A binder for this site on the sensory transduction protein regX3, from Burkholderiaceae, has to cover a patch of nonpolar side chains while accommodating the charges around it. The patch runs from a helix onto a neighbouring loop that carries a proline and a phenylalanine, and both acidic and basic residues lie along its borders.

Target sequence: MKSLPSGGIVLVEDDRDVRDALVTLLEKLGYEALAFGSAEFALRHAVFDDASCMVVDIHLPGMTGTEMVRQLRASRCLCPVVFITAHDDEHYRTESAELNAELLRKPFAASVLKNALHRALAARKDEP

Starting design, a two-helix minibinder of 64 residues: LERLARLIRRYRRLVALVYRQIQRVARRGPRGRERLRELREIYRENVRDLRELIEEYRRRARAQ

Modelled complex:
């Protein structure tokens, strides 16, 4: 059986170089990544129920990362999320906290991403 | 082996990207000092990761 329950990480990031860097970090950590350049495209083509976690840039052109996750939550998708941002301001921290998600400032080392993913995955198992 | 070589090439680009960010922030002088410390730590960790990947590549190449 293919590892559908551990179906990898859905990554949403519009900057190609940043997206490639993040895929590189995820591969270094042993995860498969399904990378998308927009929230709209990810919502259309990703199977979020099979993903172990999402890594989502908050600031995307068009639909923002927080809007994408809110839409998924309204549809009862409980996939854990780690938000990323180039800009570390209080507004983004508030939004990510409302969604029970960590917020990481780009760029970051693999160890930082690893720990954030581990925390997000641990929260999934404790979901009531 | 080819996947690992690809990952090493991608990791080199990642290290270069962080280095360029260090250069950009360094131009800010004292205003960028805290961010510069953070970026230098990230750079050092990325270089260690790259070194580990290269060592793993060498191990697998010897086993073949």

All structures and outcomes here are computed rather than measured, with each change in binding reflecting how a structure prediction model rates that variant's interface.

In the starting design, the binder's first helix lays Leu7, Arg10, Tyr11 and Leu14 against the target helix between Ala21 and Lys28. Its second helix follows the target from Arg105 to Ser111 with Arg35, Leu39, Ile42 and Glu45, and reaches the target's Lys28 with Asp49. This design is the first lead, and each mutant is built on the current lead and compared with it.

The Arg10Tyr mutant is a poorer predicted binder than the starting design. On the binder's first helix, Arg10 packs against the target's Thr24, hydrogen-bonds to it and forms a salt bridge with the target's Glu27. With tyrosine, the model finds no reliable placement for the binder, so new contacts cannot be assigned. Tyrosine can donate a hydrogen bond but has no positive charge, and the missing ion pair is a plausible cause. Arg10 is kept.

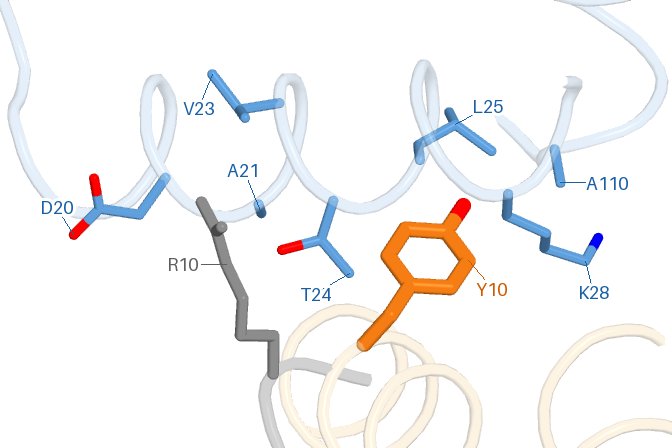
Arg10Tyr near target residues Thr24, Leu25 and Lys28, with the old side chain in gray, the new one in orange and the target's residues in blue. Throughout, dashed lines are the polar contacts of just the one model drawn; the text follows the consensus of the predictions, so the two can differ.

Glu45Val, on the second helix, also gives a poorer predicted binder. The glutamate rests on the target's Ala109 and hydrogen-bonds to both the backbone and the side chain of the target's Ser111, whereas the valine mutant has no dependable pose. A carboxylate suits the exposed polar groups at the start of a target helix. Valine cannot accept those bonds and is also less favourable within a helix, and either could contribute. The mutation is dropped.

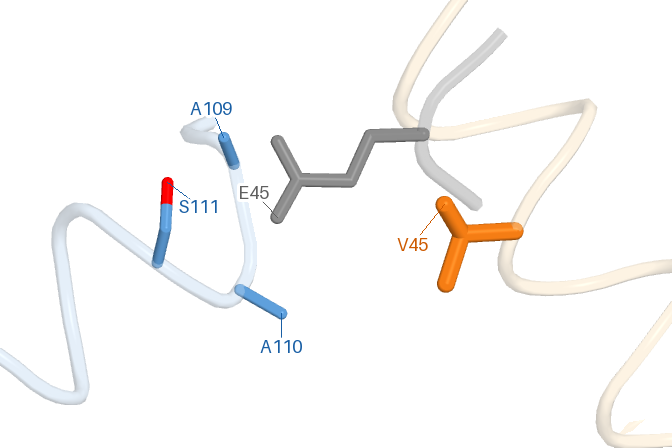
Glu45Val beside target residues Ala109, Ala110 and Ser111.

Val25Ala and Asn46Ser together leave predicted binding about the same. Binder position 25, on the first helix, has no consistent contact with the target as either valine or alanine. Asn46, on the second helix, only grazes the target's Ala109 and Ala110, and the shorter serine loses even that. Neither original side chain seems to contribute much, although the two mutations are not tested separately. The starting design remains the current lead.

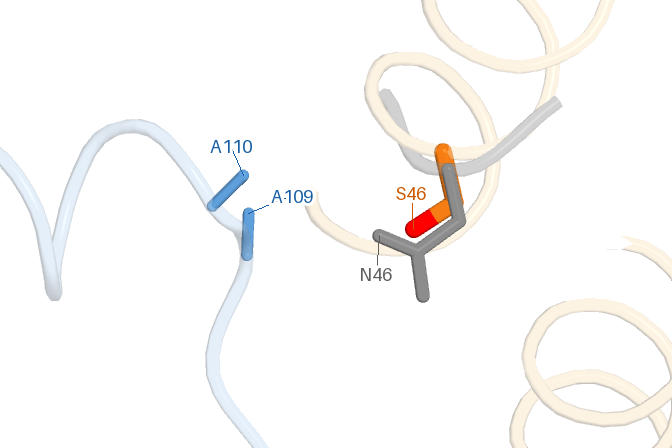
Asn46Ser beside target residues Ala109 and Ala110.

With Asn46His, the design is a far better predicted binder. In place of asparagine's marginal contact, histidine packs against the target's Leu25, Ala109 and Ala110 and hydrogen-bonds to the backbone of the target's Phe108. The binder's Ile42 loses its contact with Ala109. The imidazole ring probably suits this spot because it is large enough to span the target's helix and loop, which neither asparagine nor serine does, and polar enough to satisfy a backbone group there. This mutant becomes the current lead.

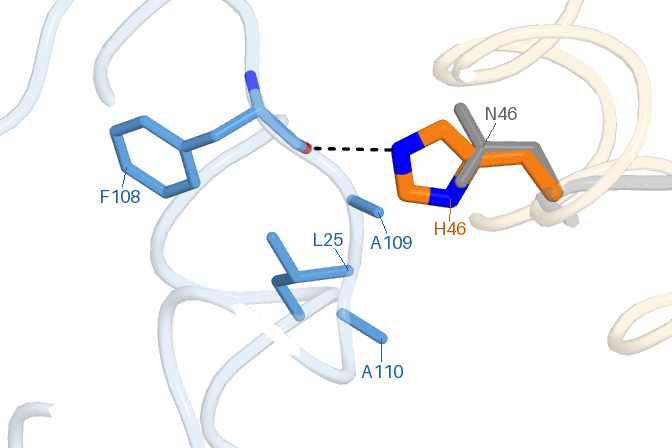
Asn46His among target residues Leu25, Phe108, Ala109 and Ala110.

Ile42Val makes the current lead a poorer predicted binder. Ile42 sits one turn from His46 on the binder's second helix and packs against the target's Phe108. Valine, smaller by one carbon, keeps that contact and also touches the target's Pro107. These contacts do not explain the decline, and the mutation is not adopted at this step.

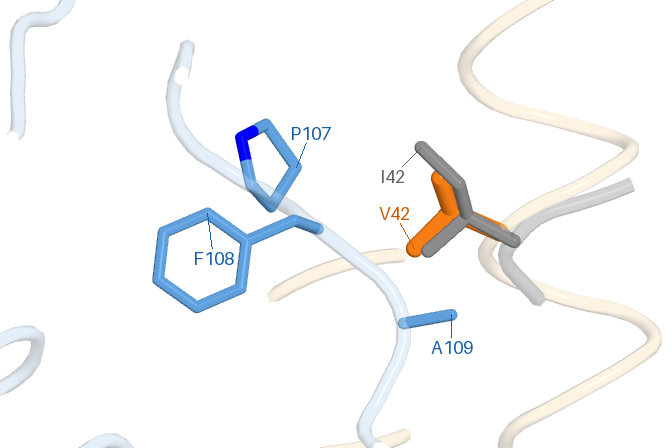
Ile42Val against target residues Pro107, Phe108 and Ala109.

A far poorer predicted binder results from Leu14Lys. Leu14, on the binder's first helix, covers the target's Ala21 and Leu25, and the model cannot place the lysine mutant with confidence. Both target side chains are nonpolar, so a lysine in the same place would probably have to bury its charge without a partner. The current lead keeps its leucine.

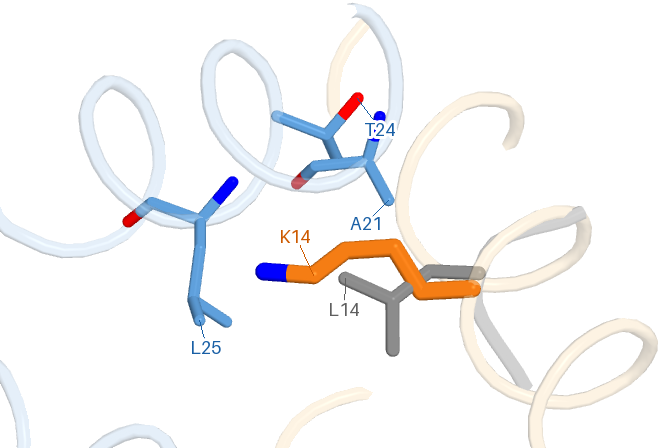
Leu14Lys, laid onto the earlier design's pose, with target residues Ala21, Thr24 and Leu25.

Arg10Ser is likewise a far poorer predicted binder, and no trustworthy pose emerges for it. Serine is uncharged and probably too short to reproduce the arginine's packing and hydrogen bond at the target's Thr24, and it cannot form the salt bridge with the target's Glu27. As with tyrosine, a hydroxyl group appears to be no substitute for a long, positively charged side chain. Arg10 stays.

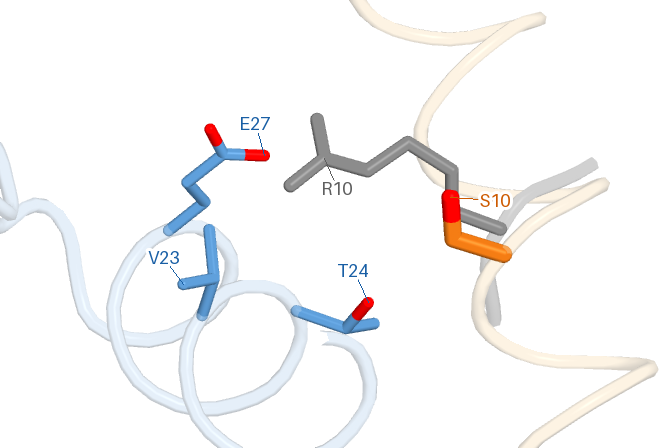
Arg10Ser near target residues Val23, Thr24 and Glu27.

The Leu53Ala mutation yields a far poorer predicted binder. In the current lead, Leu53 lies late in the second helix and packs against the target's Lys28, while the alanine mutant has no well-defined position on the target. A lysine offers a long hydrocarbon stem beneath its charged tip, which leucine can cover and alanine probably cannot reach. Leu53 may also support the packing between the binder's own helices. It is retained.

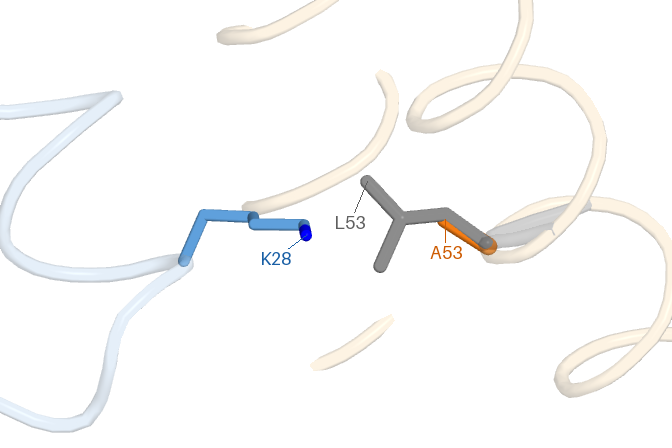
Leu53Ala, laid onto the earlier design's pose, with the target's Lys28.

Reversing a charge with Arg35Glu produces a far poorer predicted binder. Arg35, early in the binder's second helix, lies close to the like charge of the target's Arg105, but it also packs against that residue and hydrogen-bonds to the backbone of the target's Lys106. Glu35 makes no lasting contact with the target. Elsewhere, the binder's Glu38 gains a salt bridge with Arg105 and Ile42 gains contact with the target's Pro107, while His46 loses the target's Leu25. The arginine's packing and backbone hydrogen bond seem to be worth more than relief from the repulsion, so the mutation is discarded.

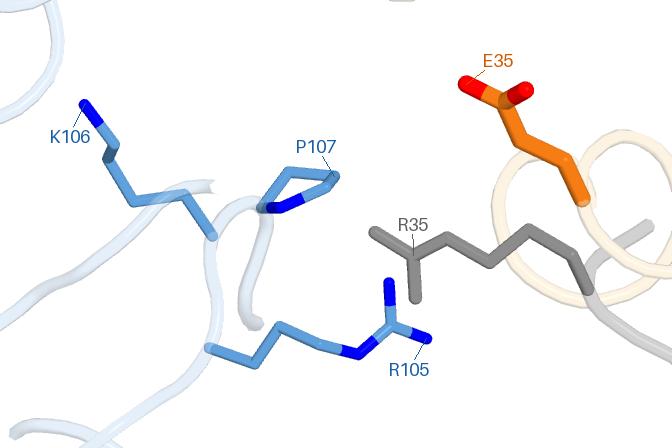
Arg35Glu beside target residues Arg105, Lys106 and Pro107.

The double mutant carrying Tyr11Val and Leu39Met is a far poorer predicted binder. Before mutation, Tyr11 on the binder's first helix spreads across the target's Thr24, Leu25 and Lys28, and Leu39 on the second helix packs against the target's Pro107. Afterwards, the binder's placement is too uncertain to assign contacts. Exchanging a broad aromatic ring for valine is the more drastic chemical change, but its effect cannot be separated from that of the methionine. Neither mutation is kept.

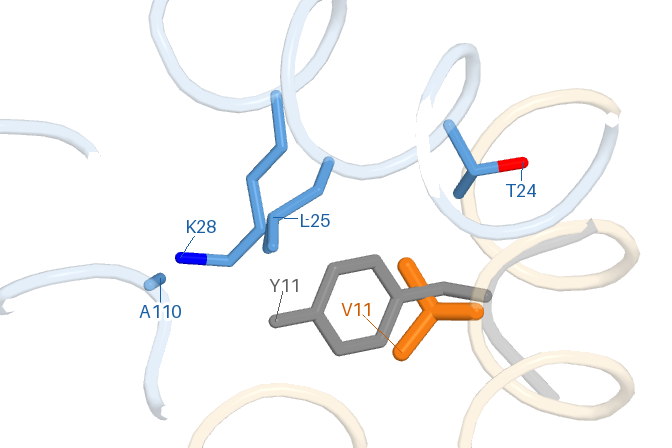
Tyr11Val with target residues Thr24, Leu25, Lys28 and Ala110.

Ile22Val gives a better predicted binder. Position 22 is on the binder's first helix, and neither isoleucine nor valine holds a contact with the target, so the interface contacts offer no explanation. An indirect effect on how the binder's helices fit together is possible but unproven. The mutant, now carrying Val22 and His46, becomes the current lead.

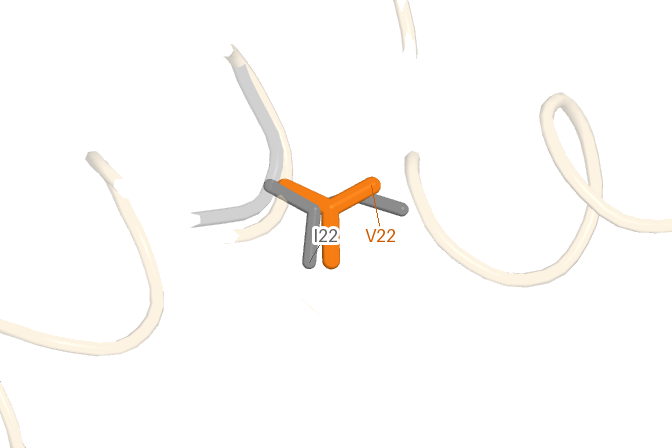
Ile22Val, with no target residue close enough to be drawn.

Combining Leu39Val with Ile42Val makes a better predicted binder than that lead. On the second helix, Val39 keeps the leucine's contact with the target's Pro107, and Val42 touches both Pro107 and Phe108 where isoleucine touches only Phe108. The binder's first helix gains contacts as well, Leu7 with the target's Glu27 and Val18 with Pro107. Two smaller side chains may let the binder settle closer around the proline. However, Ile42Val alone is unfavourable in the earlier lead, which still has Ile22, and Leu39Val is not tested alone, so the gain can be credited only to the pair in this background. Both are carried forward.

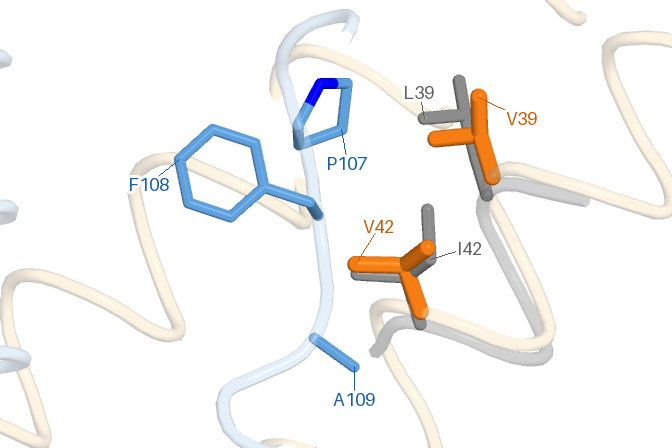
Leu39Val and Ile42Val against target residues Pro107, Phe108 and Ala109.

Shortening a first-helix side chain with Val18Ala leaves a poorer predicted binder. The binder's Val18 packs against the target's Pro107, and alanine no longer does. The binder's Leu14 gains contact with the target's Thr24, but Leu17 loses the target's own Val18 and His46 loses the target's Ala110. This pattern suggests that the valine both covers the proline and helps hold the binder in position. The current lead is unchanged.

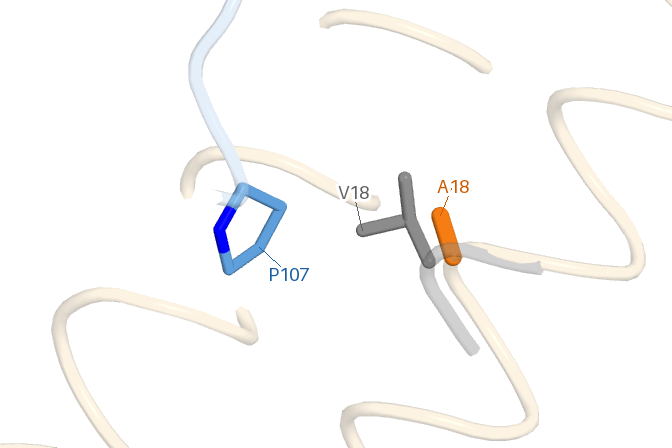
Val18Ala beside the target's Pro107.

Paired mutations on the second helix, Glu45Asp and Asp49Phe, give a far poorer predicted binder. In the current lead, Glu45 packs against the target's Ala109, and Asp49 both packs against the target's Lys28 and forms a salt bridge with it. The model does not settle on a pose for the mutant. Phenylalanine removes the lysine's charge partner and adds bulk, while aspartate shortens the reach of position 45, and either or both could be responsible. The pair is rejected.

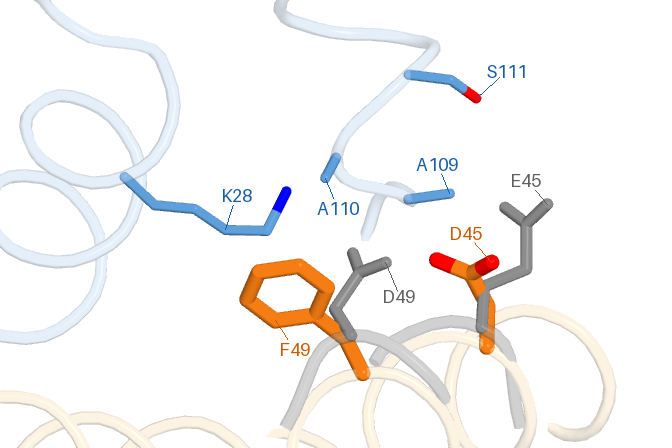
Glu45Asp and Asp49Phe with target residues Lys28, Ala109, Ala110 and Ser111.

Arg10Leu turns the current lead into a far poorer predicted binder. Leucine still packs against the target's Thr24, but the hydrogen bond to that residue and the salt bridge with the target's Glu27 are gone. Packing alone therefore appears insufficient here. Together with the tyrosine and serine results, this points to a need for arginine's combination of reach, charge and hydrogen bonding, and Arg10 is preserved.

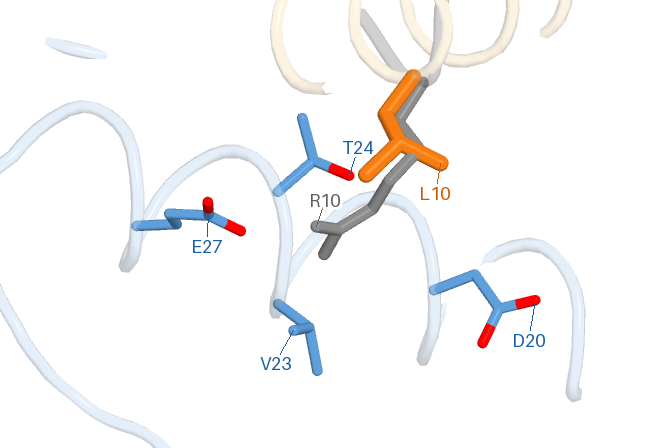
Arg10Leu near target residues Asp20, Val23, Thr24 and Glu27.

Glu41Ala is neither a better nor a poorer predicted binder to any clear degree. Position 41, on the binder's second helix, makes no regular contact with the target as glutamate or as alanine, which fits the neutral result. The current lead keeps Glu41.

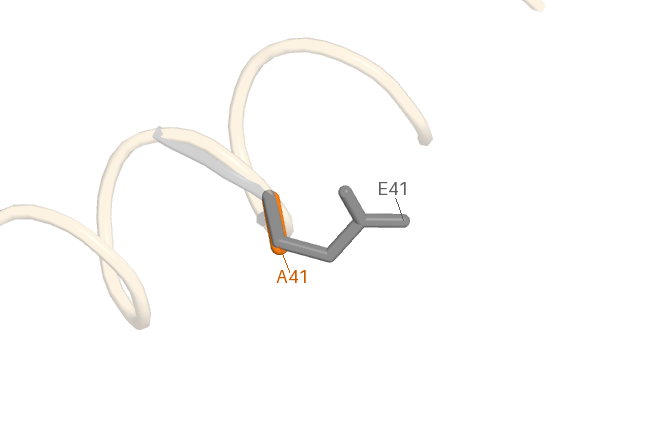
Glu41Ala, with no target residue near enough to be drawn.

The best design overall carries Ile22Val, Leu39Val, Ile42Val and Asn46His. It is a far better predicted binder than the starting design, and its interface is modelled with confidence.

Final design: LERLARLIRRYRRLVALVYRQVQRVARRGPRGRERLREVREVYREHVRDLRELIEEYRRRARAQ

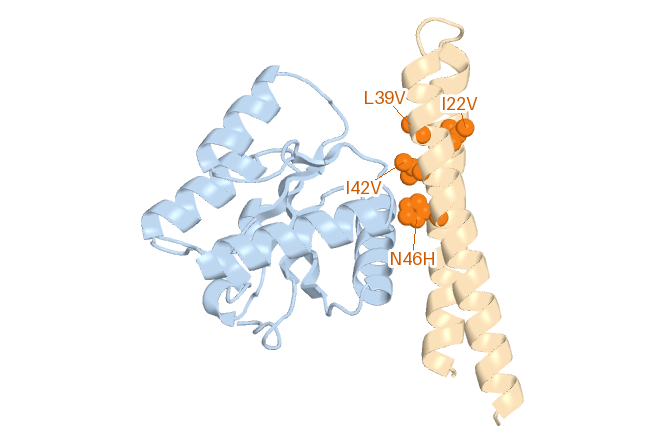
The whole final complex, with the target in pale blue, the binder in pale orange and the side chains that differ from the start as orange spheres.

Along the target's helix, the predictions favor a nonpolar centre with matched charges at its border. The binder's Leu14 covers the target's Ala21 and Leu25, and Arg10 engages the target's Thr24 and Glu27. The target's Lys28 is flanked by the binder's Leu7, Tyr11 and Leu53 and paired with Asp49, although Leu7 is untested and Tyr11 and Asp49 are changed only in double mutants.

Along the target's loop, the predictions favor histidine at binder position 46, where it packs on the target's Leu25, Ala109 and Ala110 and bonds to the Phe108 backbone. They also favor valines at binder positions 18, 39 and 42 around the target's Pro107, with the last two introduced together in a design that has Val22. Glutamate is preferred at position 45, and arginine at position 35 despite the like charge beside it.

The changes the predictions disfavor are placing a charge on the nonpolar centre, cutting Val18 or Leu53 down to alanine, and giving up the polar contacts of Arg10, Arg35 or Glu45. They also argue against reversing a charge merely to relieve a repulsion when that side chain already packs against the target and bonds to its backbone.